The starting design is a 115-residue nanobody directed at a MarR family winged helix-turn-helix transcriptional regulator from Sporosarcina. All structures and outcomes here come from computational prediction, and none was measured in a lab.

Target sequence: MSNNSTKNVLDLMRVHYTALRSLAEQLWGDEKDIPITISEWYILSSIQDGNDTITKICSKYDMSRQAAHKFIKGLEGKGIVSSTLSTERKGKKVISLTELGIDCYTETVVLKNKIDLQISERLGKDNFQRLIDLLDREWI

Starting design: EVQLVESGGGLVQAGESLRLSCAASGSEYPIDVYGWYRQPPGKQREGVAAIFSSGSAIYAESVKGRFAISKANAKNTVYLQMNSLRPEDTAVYYCKVIEGTDYYWGQGTQVTVSS

The two are predicted to dock like this:
Amino acid sequence: MSNNSTKNVLDLMRVHYTALRSLAEQLWGDEKDIPITISEWYILSSIQDGNDTITKICSKYDMSRQAAHKFIKGLEGKGIVSSTLSTERKGKKVISLTELGIDCYTETVVLKNKIDLQISERLGKDNFQRLIDLLDREWI
Amino acid sequence: EVQLVESGGGLVQAGESLRLSCAASGSEYPIDVYGWYRQPPGKQREGVAAIFSSGSAIYAESVKGRFAISKANAKNTVYLQMNSLRPEDTAVYYCKVIEGTDYYWGQGTQVTVSS
């Protein structure tokens, strides 16, 4: 990405997200044998937030049911989530974290903190804190 | 350096309840995550529940609805309320905390559930 004159938020966010995604997946690979992508991190976060059915995951991520099913089957194959039929919700398939899933999801907190530390060291603590504050505000 | 002390383990009958506590000392920064893990006999340590600084909690499927995790921030203490205990819940229970980029583990407390 060019460092030239006029820059906009959309392009800058794409560049930094790409770099941060790569760093996150590298750090994950250094710590865990089970490969998990940053997309999978956020699916686990979504399940923790109560989006525990294929329908809810589809709605949150604007994806097809087939795509959501494929992601969940991959996580089940890794032993990170499990699916059960809920008698309370007319046999709907409910997705839950396994014991390994708890460990994997809590690891993402450590890795996000490591990323934050690296950015803070590069930008300076005051600048990093201001960046976090601005990102945490409502923009649209 | 954070030190963790678990308490509240013991021997109980199936269907009974126990409450585990874990007190963290020596923390220089706020605790990001409190977690409970368990190691059943002859098995690897496995995650049971975690509670985040936001107050949000997650649970393994095997304990969801029966166990409740909570924290007291002023005391740097996490609790695990274990209801409707089953023999398969028998394990050494470990407290884990995440402070920044570091993990800390407690020494463990034995929970034994007899039928």

Numbering runs sequentially along each chain, without an antibody scheme. The binder lies along the target helix spanning E99 to K114. Its CDR2 covers target I102, Y105 and V109, while CDR1 and CDR3 reach target N113. Binder K96 forms a salt bridge with target D103, and the framework hydrogen-bonds to target L97 and E99. Every swap is in the binder and is made on the best design so far.

## Variant 1: F52L, K96R, T101A

In CDR2, F52 rests against target Y105 and V109. In CDR3, K96 pairs with target D103, and T101 contacts target N113 and K114.

In this model, the swaps appear to leave the binder far worse at binding, and they are dropped. No reliable complex emerges. Trimming two contacting side chains while enlarging a third may be responsible.

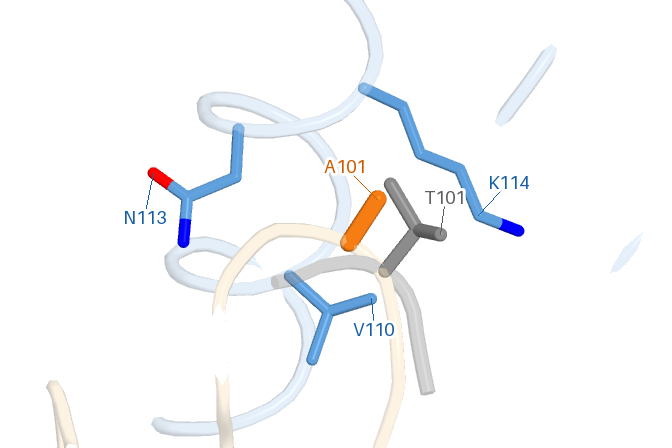
T101A beside target V110, N113 and K114, with the old side chain gray, the new one orange and target residues blue. The close-ups each come from a single predicted structure, whose polar contacts are dashed; some don't hold up in repeat predictions, and the text doesn't count them.

## Variant 2: F52Y, I58V, Y59G

All three positions are in CDR2. F52 contacts target Y105 and V109, I58 contacts target Q48, L97, I102 and Y105, and Y59 only grazes target L97 and I102.

This variant is predicted to perform better than the starting design and becomes the best design so far. Y52 keeps its contacts and adds a hydrogen bond to target T106, while binder Y37 loses its own bond to that residue. V58 gives up target Y105, and G59 remains marginal. Binder S56 and K64 gain hydrogen bonds to target D49 and S96, respectively. Smaller side chains may let the loop settle closer, but no swap can be credited alone.

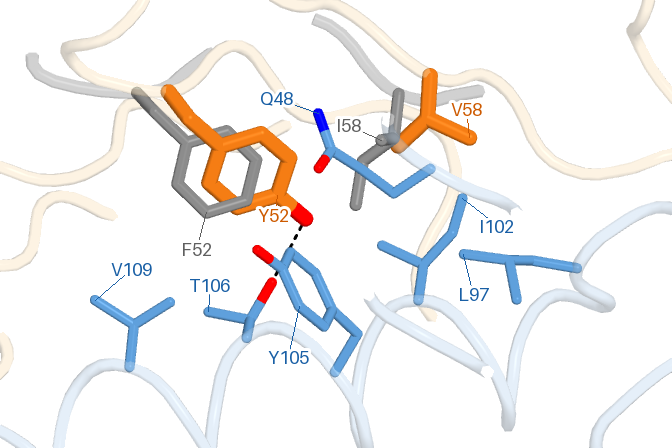
F52Y and I58V with target Q48, L97, I102, Y105, T106 and V109.

## Variant 3: V58Y, G59R, T101Y

V58 sits against target Q48, L97 and I102, G59 skims the last two, and T101 meets target N113 and K114.

These swaps yield a far looser predicted binder and are discarded. The binder has no dependable placement, possibly because three larger side chains crowd the interface.

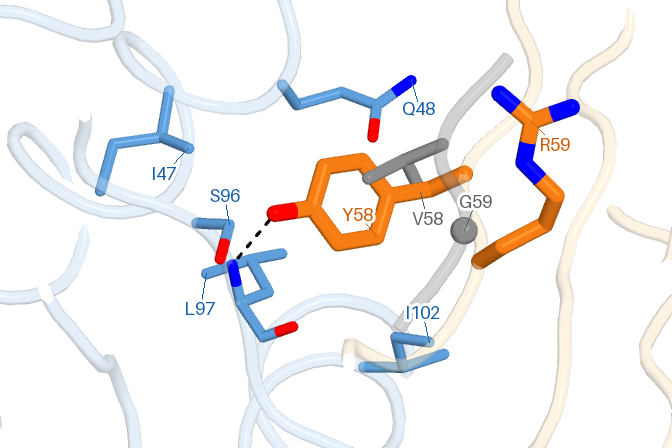
V58Y and G59R near target I47, Q48, S96, L97 and I102.

## Variant 4: G59W, K96G, I98F

G59 makes little contact, K96 pairs with target D103, and I98 in CDR3 lies against target T106 and V110.

The binder appears far worse at binding in the model, and the swaps are dropped. Its position is unresolved. Glycine cannot form the salt bridge, and the two new aromatic side chains may not fit.

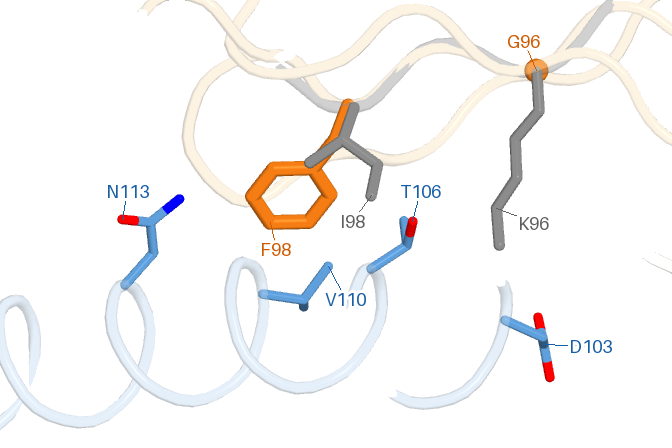
I98F and K96G, overlaid on the earlier design's pose, with target D103, T106, V110 and N113.

## Variant 5: S56L, I98G

S56 in CDR2 hydrogen-bonds to target D49, and I98 covers target T106 and V110.

The variant is predicted to perform far worse than the best design so far, with no trustworthy docking. Leucine cannot replace the serine's hydrogen bond, and glycine probably leaves a gap over the helix.

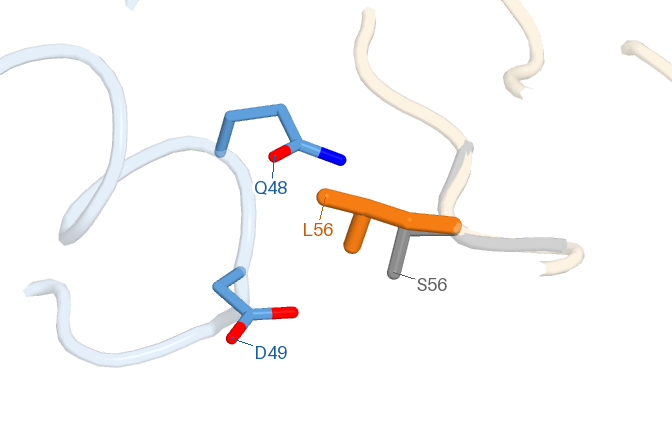
S56L, overlaid on the earlier design's pose, with target Q48 and D49.

## Variant 6: V33W, S56A

V33 in CDR1 contacts target T106 and V109, and S56 bonds to target D49.

The pair yields a far looser computed binder, without a reliable complex, and is set aside. Tryptophan may be too large for the valine's space, while alanine removes a hydrogen-bonding hydroxyl.

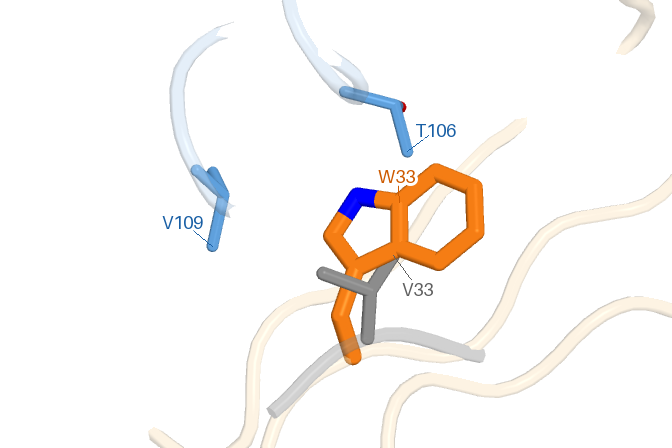
V33W, overlaid on the earlier design's pose, with target T106 and V109.

## Variant 7: Y52W, Y103R

Y52 contacts target Y105 and V109 and bonds to target T106. Binder Y103, in CDR3, bonds to target E107 and touches target V110.

In this model, the swaps appear to improve binding, and both are carried forward. W52 spreads across target Q48, Y105, T106 and V109. R103 forms salt bridges with target E31 and E107, although it lies near the like-charged target K114. Binder K96 now reaches target E107 too, while S56 trades its bond with target D49 for contact with Q48. A broader ring and a positive charge facing acidic residues both plausibly help.

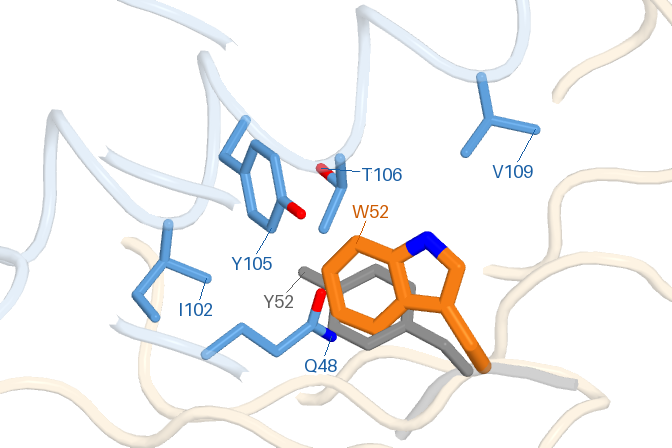
Y52W with target Q48, I102, Y105, T106 and V109.

## Variant 8: G59T, R103G

G59 is at the fringe of target L97 and I102, and R103 bridges target E31 and E107.

This variant is predicted to perform worse than variant 7, which remains the best design so far. T59 adds little, G103 makes no steady contact, and binder Y37 and K96 lose their bonds to target D103. The weakened polar network is a likely cause.

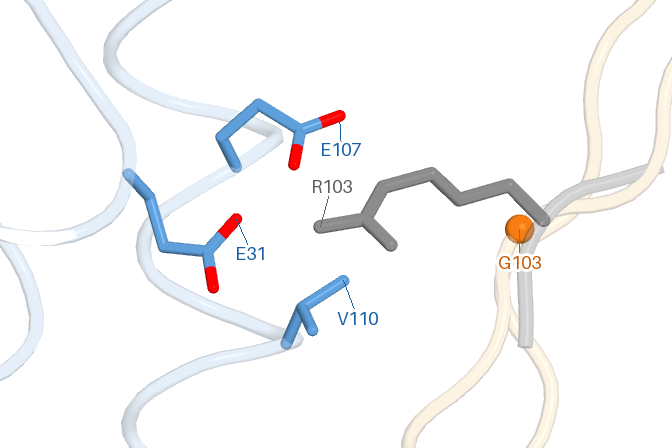
R103G with target E31, E107 and V110.

## Variant 9: W52F, G59Y, R103Y

W52 covers target Q48, Y105, T106 and V109, G59 is peripheral, and R103 pairs with target E31 and E107.

Restoring these three starting residues yields a far looser predicted binder, so the swaps are dropped. F52 touches the same target residues with a smaller ring, and Y59 stays peripheral. Y103 hydrogen-bonds to target E107 but cannot form salt bridges. Lost charge pairing and reduced surface coverage may both contribute.

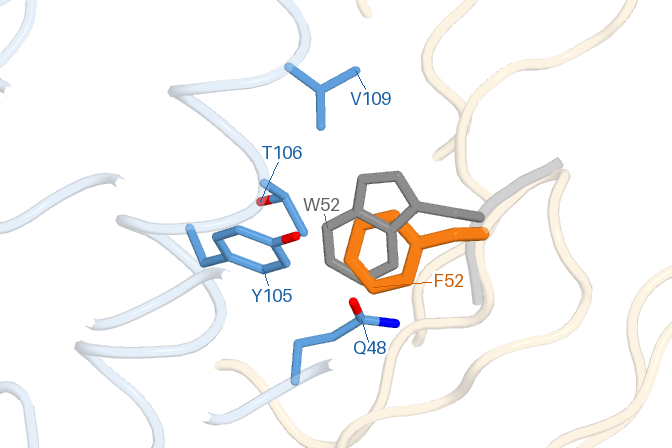
W52F with target Q48, Y105, T106 and V109.

## Variant 10: A50Y, A57Y

In CDR2, A50 lightly brushes target I102 and T106, and A57 brushes target Q48.

The modelled binder appears far worse at binding, and neither swap is kept. It finds no convincing placement, which suggests that light contact need not mean room for a ring.

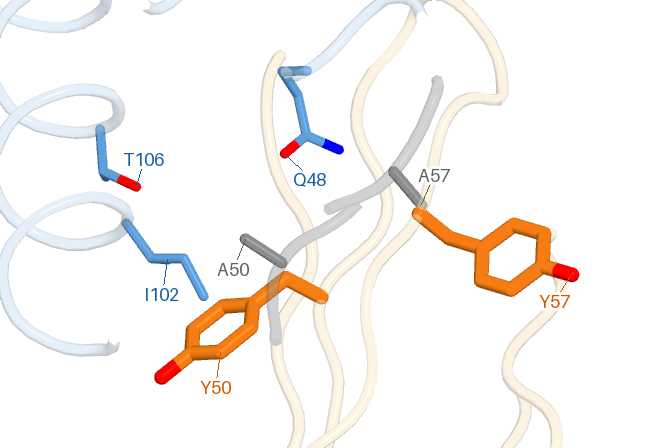
A50Y and A57Y near target Q48, I102 and T106.

## Variant 11: S56T, G59Y

S56 rests against target Q48, and G59 skims target L97 and I102.

The variant is predicted to perform worse than the best design so far. Both new residues keep the old contacts, and binder Y37 gains a bond to target T106, so contacts do not explain the decline. Glycine may allow a backbone shape that tyrosine resists.

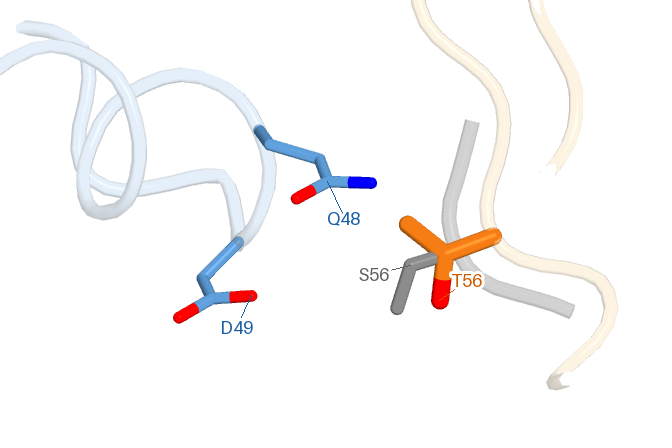
S56T with target Q48 and D49.

## Variant 12: D32S, I98V, G100Y

D32 in CDR1 touches target V109 and bonds to target N113. I98 covers target T106 and V110, and the backbone of G100 in CDR3 also bonds to target N113.

The swaps yield a far looser predicted binder and are discarded. Y100 keeps the backbone bond and reaches target L117, but S32 makes only faint contact. V98 and binder W52 both lose target T106, and binder K96 loses target D103. New contact at the edge apparently cannot offset losses at the center.

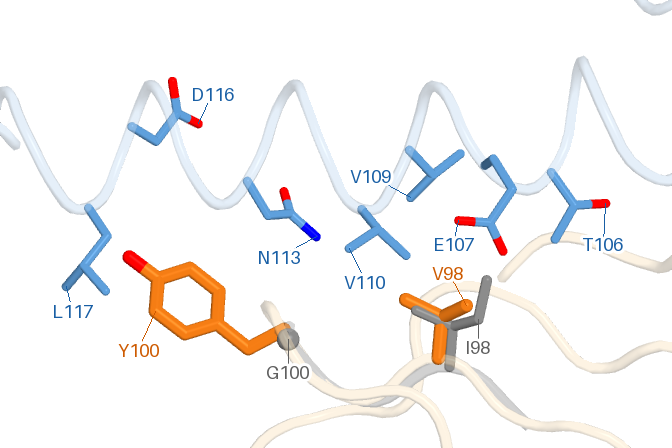
G100Y and I98V with target T106, E107, V109, V110, N113, D116 and L117.

## Variant 13: A50H, S56T, G100S

A50 grazes target I102 and T106, S56 contacts target Q48, and G100 bonds through its backbone to target N113.

In the model, binding appears far worse, with no dependable complex, and the swaps are dropped. Since T56 still docks in variant 11 and serine is small, crowding by H50 is a reasonable suspect.

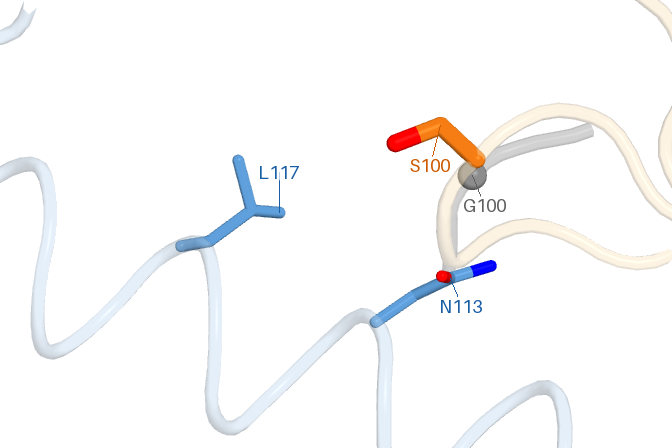
G100S with target N113 and L117.

## Variant 14: V33L, I98L, G100L

V33 contacts target T106 and V109, I98 contacts target T106 and V110, and G100 bonds to target N113.

This variant is predicted to perform far worse than the best design so far, and its placement is uncertain. Leucine preserves the nonpolar character at 33 and 98 but branches farther from the backbone, so shape may matter here.

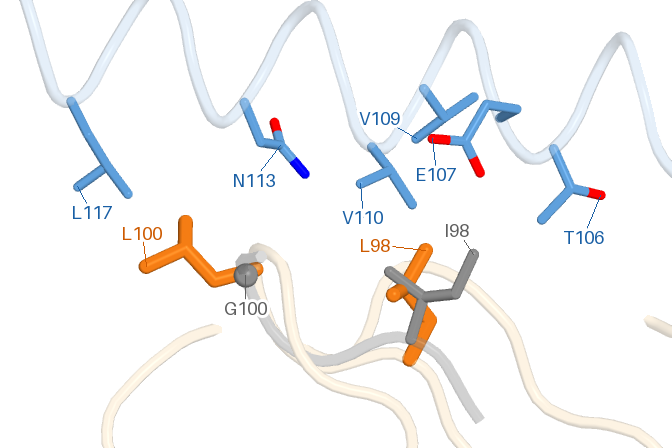
I98L and G100L with target T106, E107, V109, V110, N113 and L117.

## Variant 15: V33I, R103Y

V33 lies against target T106 and V109, and R103 pairs with target E31 and E107.

The pair yields a far looser computed binder that does not dock reliably, and it is not kept. Tyrosine forfeits the salt bridges, but earlier designs with Y103 do dock, so the larger I33 may add to the damage.

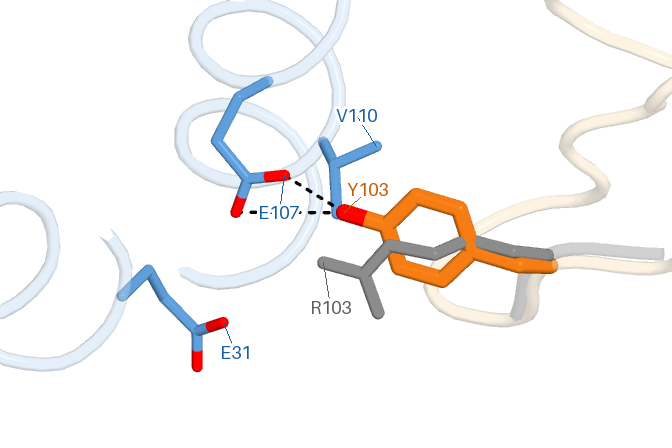
R103Y with target E31, E107 and V110.

## Variant 16: G59Y, K96R, T101E

G59 has little contact, K96 bridges target D103 and E107, and T101 meets target N113 and K114.

The modelled binder appears far worse at binding, without a settled position, and the swaps are dropped. As in variant 1, K96R accompanies a change at 101. Arginine may fit poorly despite its charge, or the threonine may be needed.

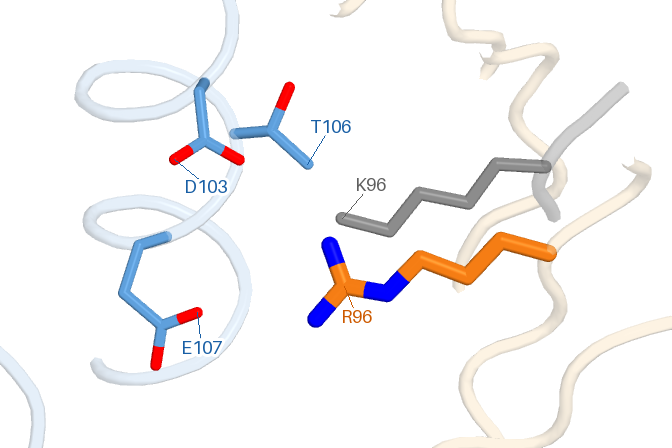
K96R with target D103, T106 and E107.

## Variant 17: S56R, G100S, R103K

S56 contacts target Q48, G100 bonds to target N113, and R103 bridges target E31 and E107.

The variant is predicted to perform on par with the best design so far and does not replace it. R56 gains a salt bridge with target D49 and hydrogen bonds to target S45 and Q48, while S100 keeps the backbone bond. K103 retains target E107 but loses E31, and binder K96 loses target E107. These gains and losses may cancel.

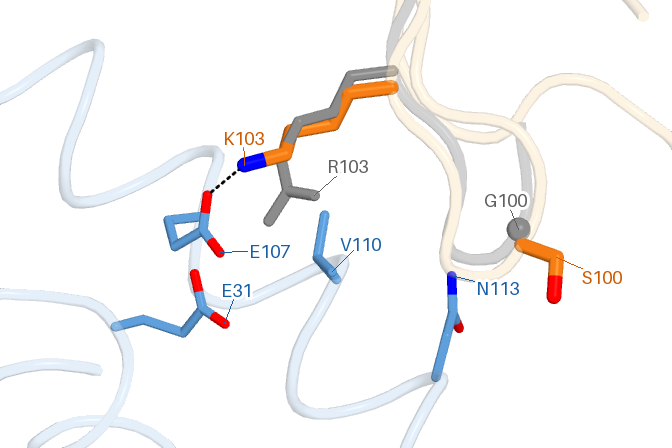
R103K and G100S with target E31, E107, V110 and N113.

## Final design and target preferences

The best design overall is variant 7, which carries F52W, I58V, Y59G and Y103R. It is predicted to bind far better than the starting design, with a confidently modelled interface.

Final design: EVQLVESGGGLVQAGESLRLSCAASGSEYPIDVYGWYRQPPGKQREGVAAIWSSGSAVGAESVKGRFAISKANAKNTVYLQMNSLRPEDTAVYYCKVIEGTDRYWGQGTQVTVSS

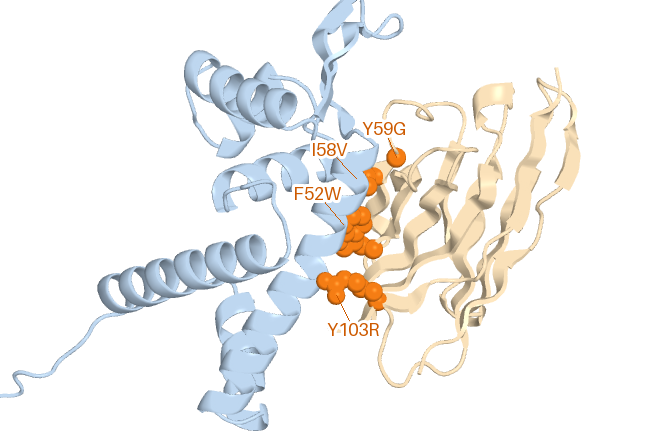
The final complex, with the target pale blue, the binder pale orange and side chains that differ from the start as orange spheres.

Because swaps always come in groups, preferences at single positions are inferences. The predictions favor a broad aromatic at binder 52, over target Y105, T106 and V109, supported by compact branched residues at V33, V58 and I98. They also favor positive charge facing target E31, D103 and E107, supplied by lysine at binder 96 and arginine at 103. Lysine at 103 holds level when accompanied by R56 and S100.

Polar contacts secure the ends of the site. Binder D32 and the backbone at 100 bond to target N113, with binder T101 alongside, while framework E61, S62 and K64 bond to target L97, E99 and S96. The predictions favor glycine at binder 59 and disfavor added bulk at 33, 50, 57 and 58, replacement of I98 or K96, and loss of the positive charge at 103.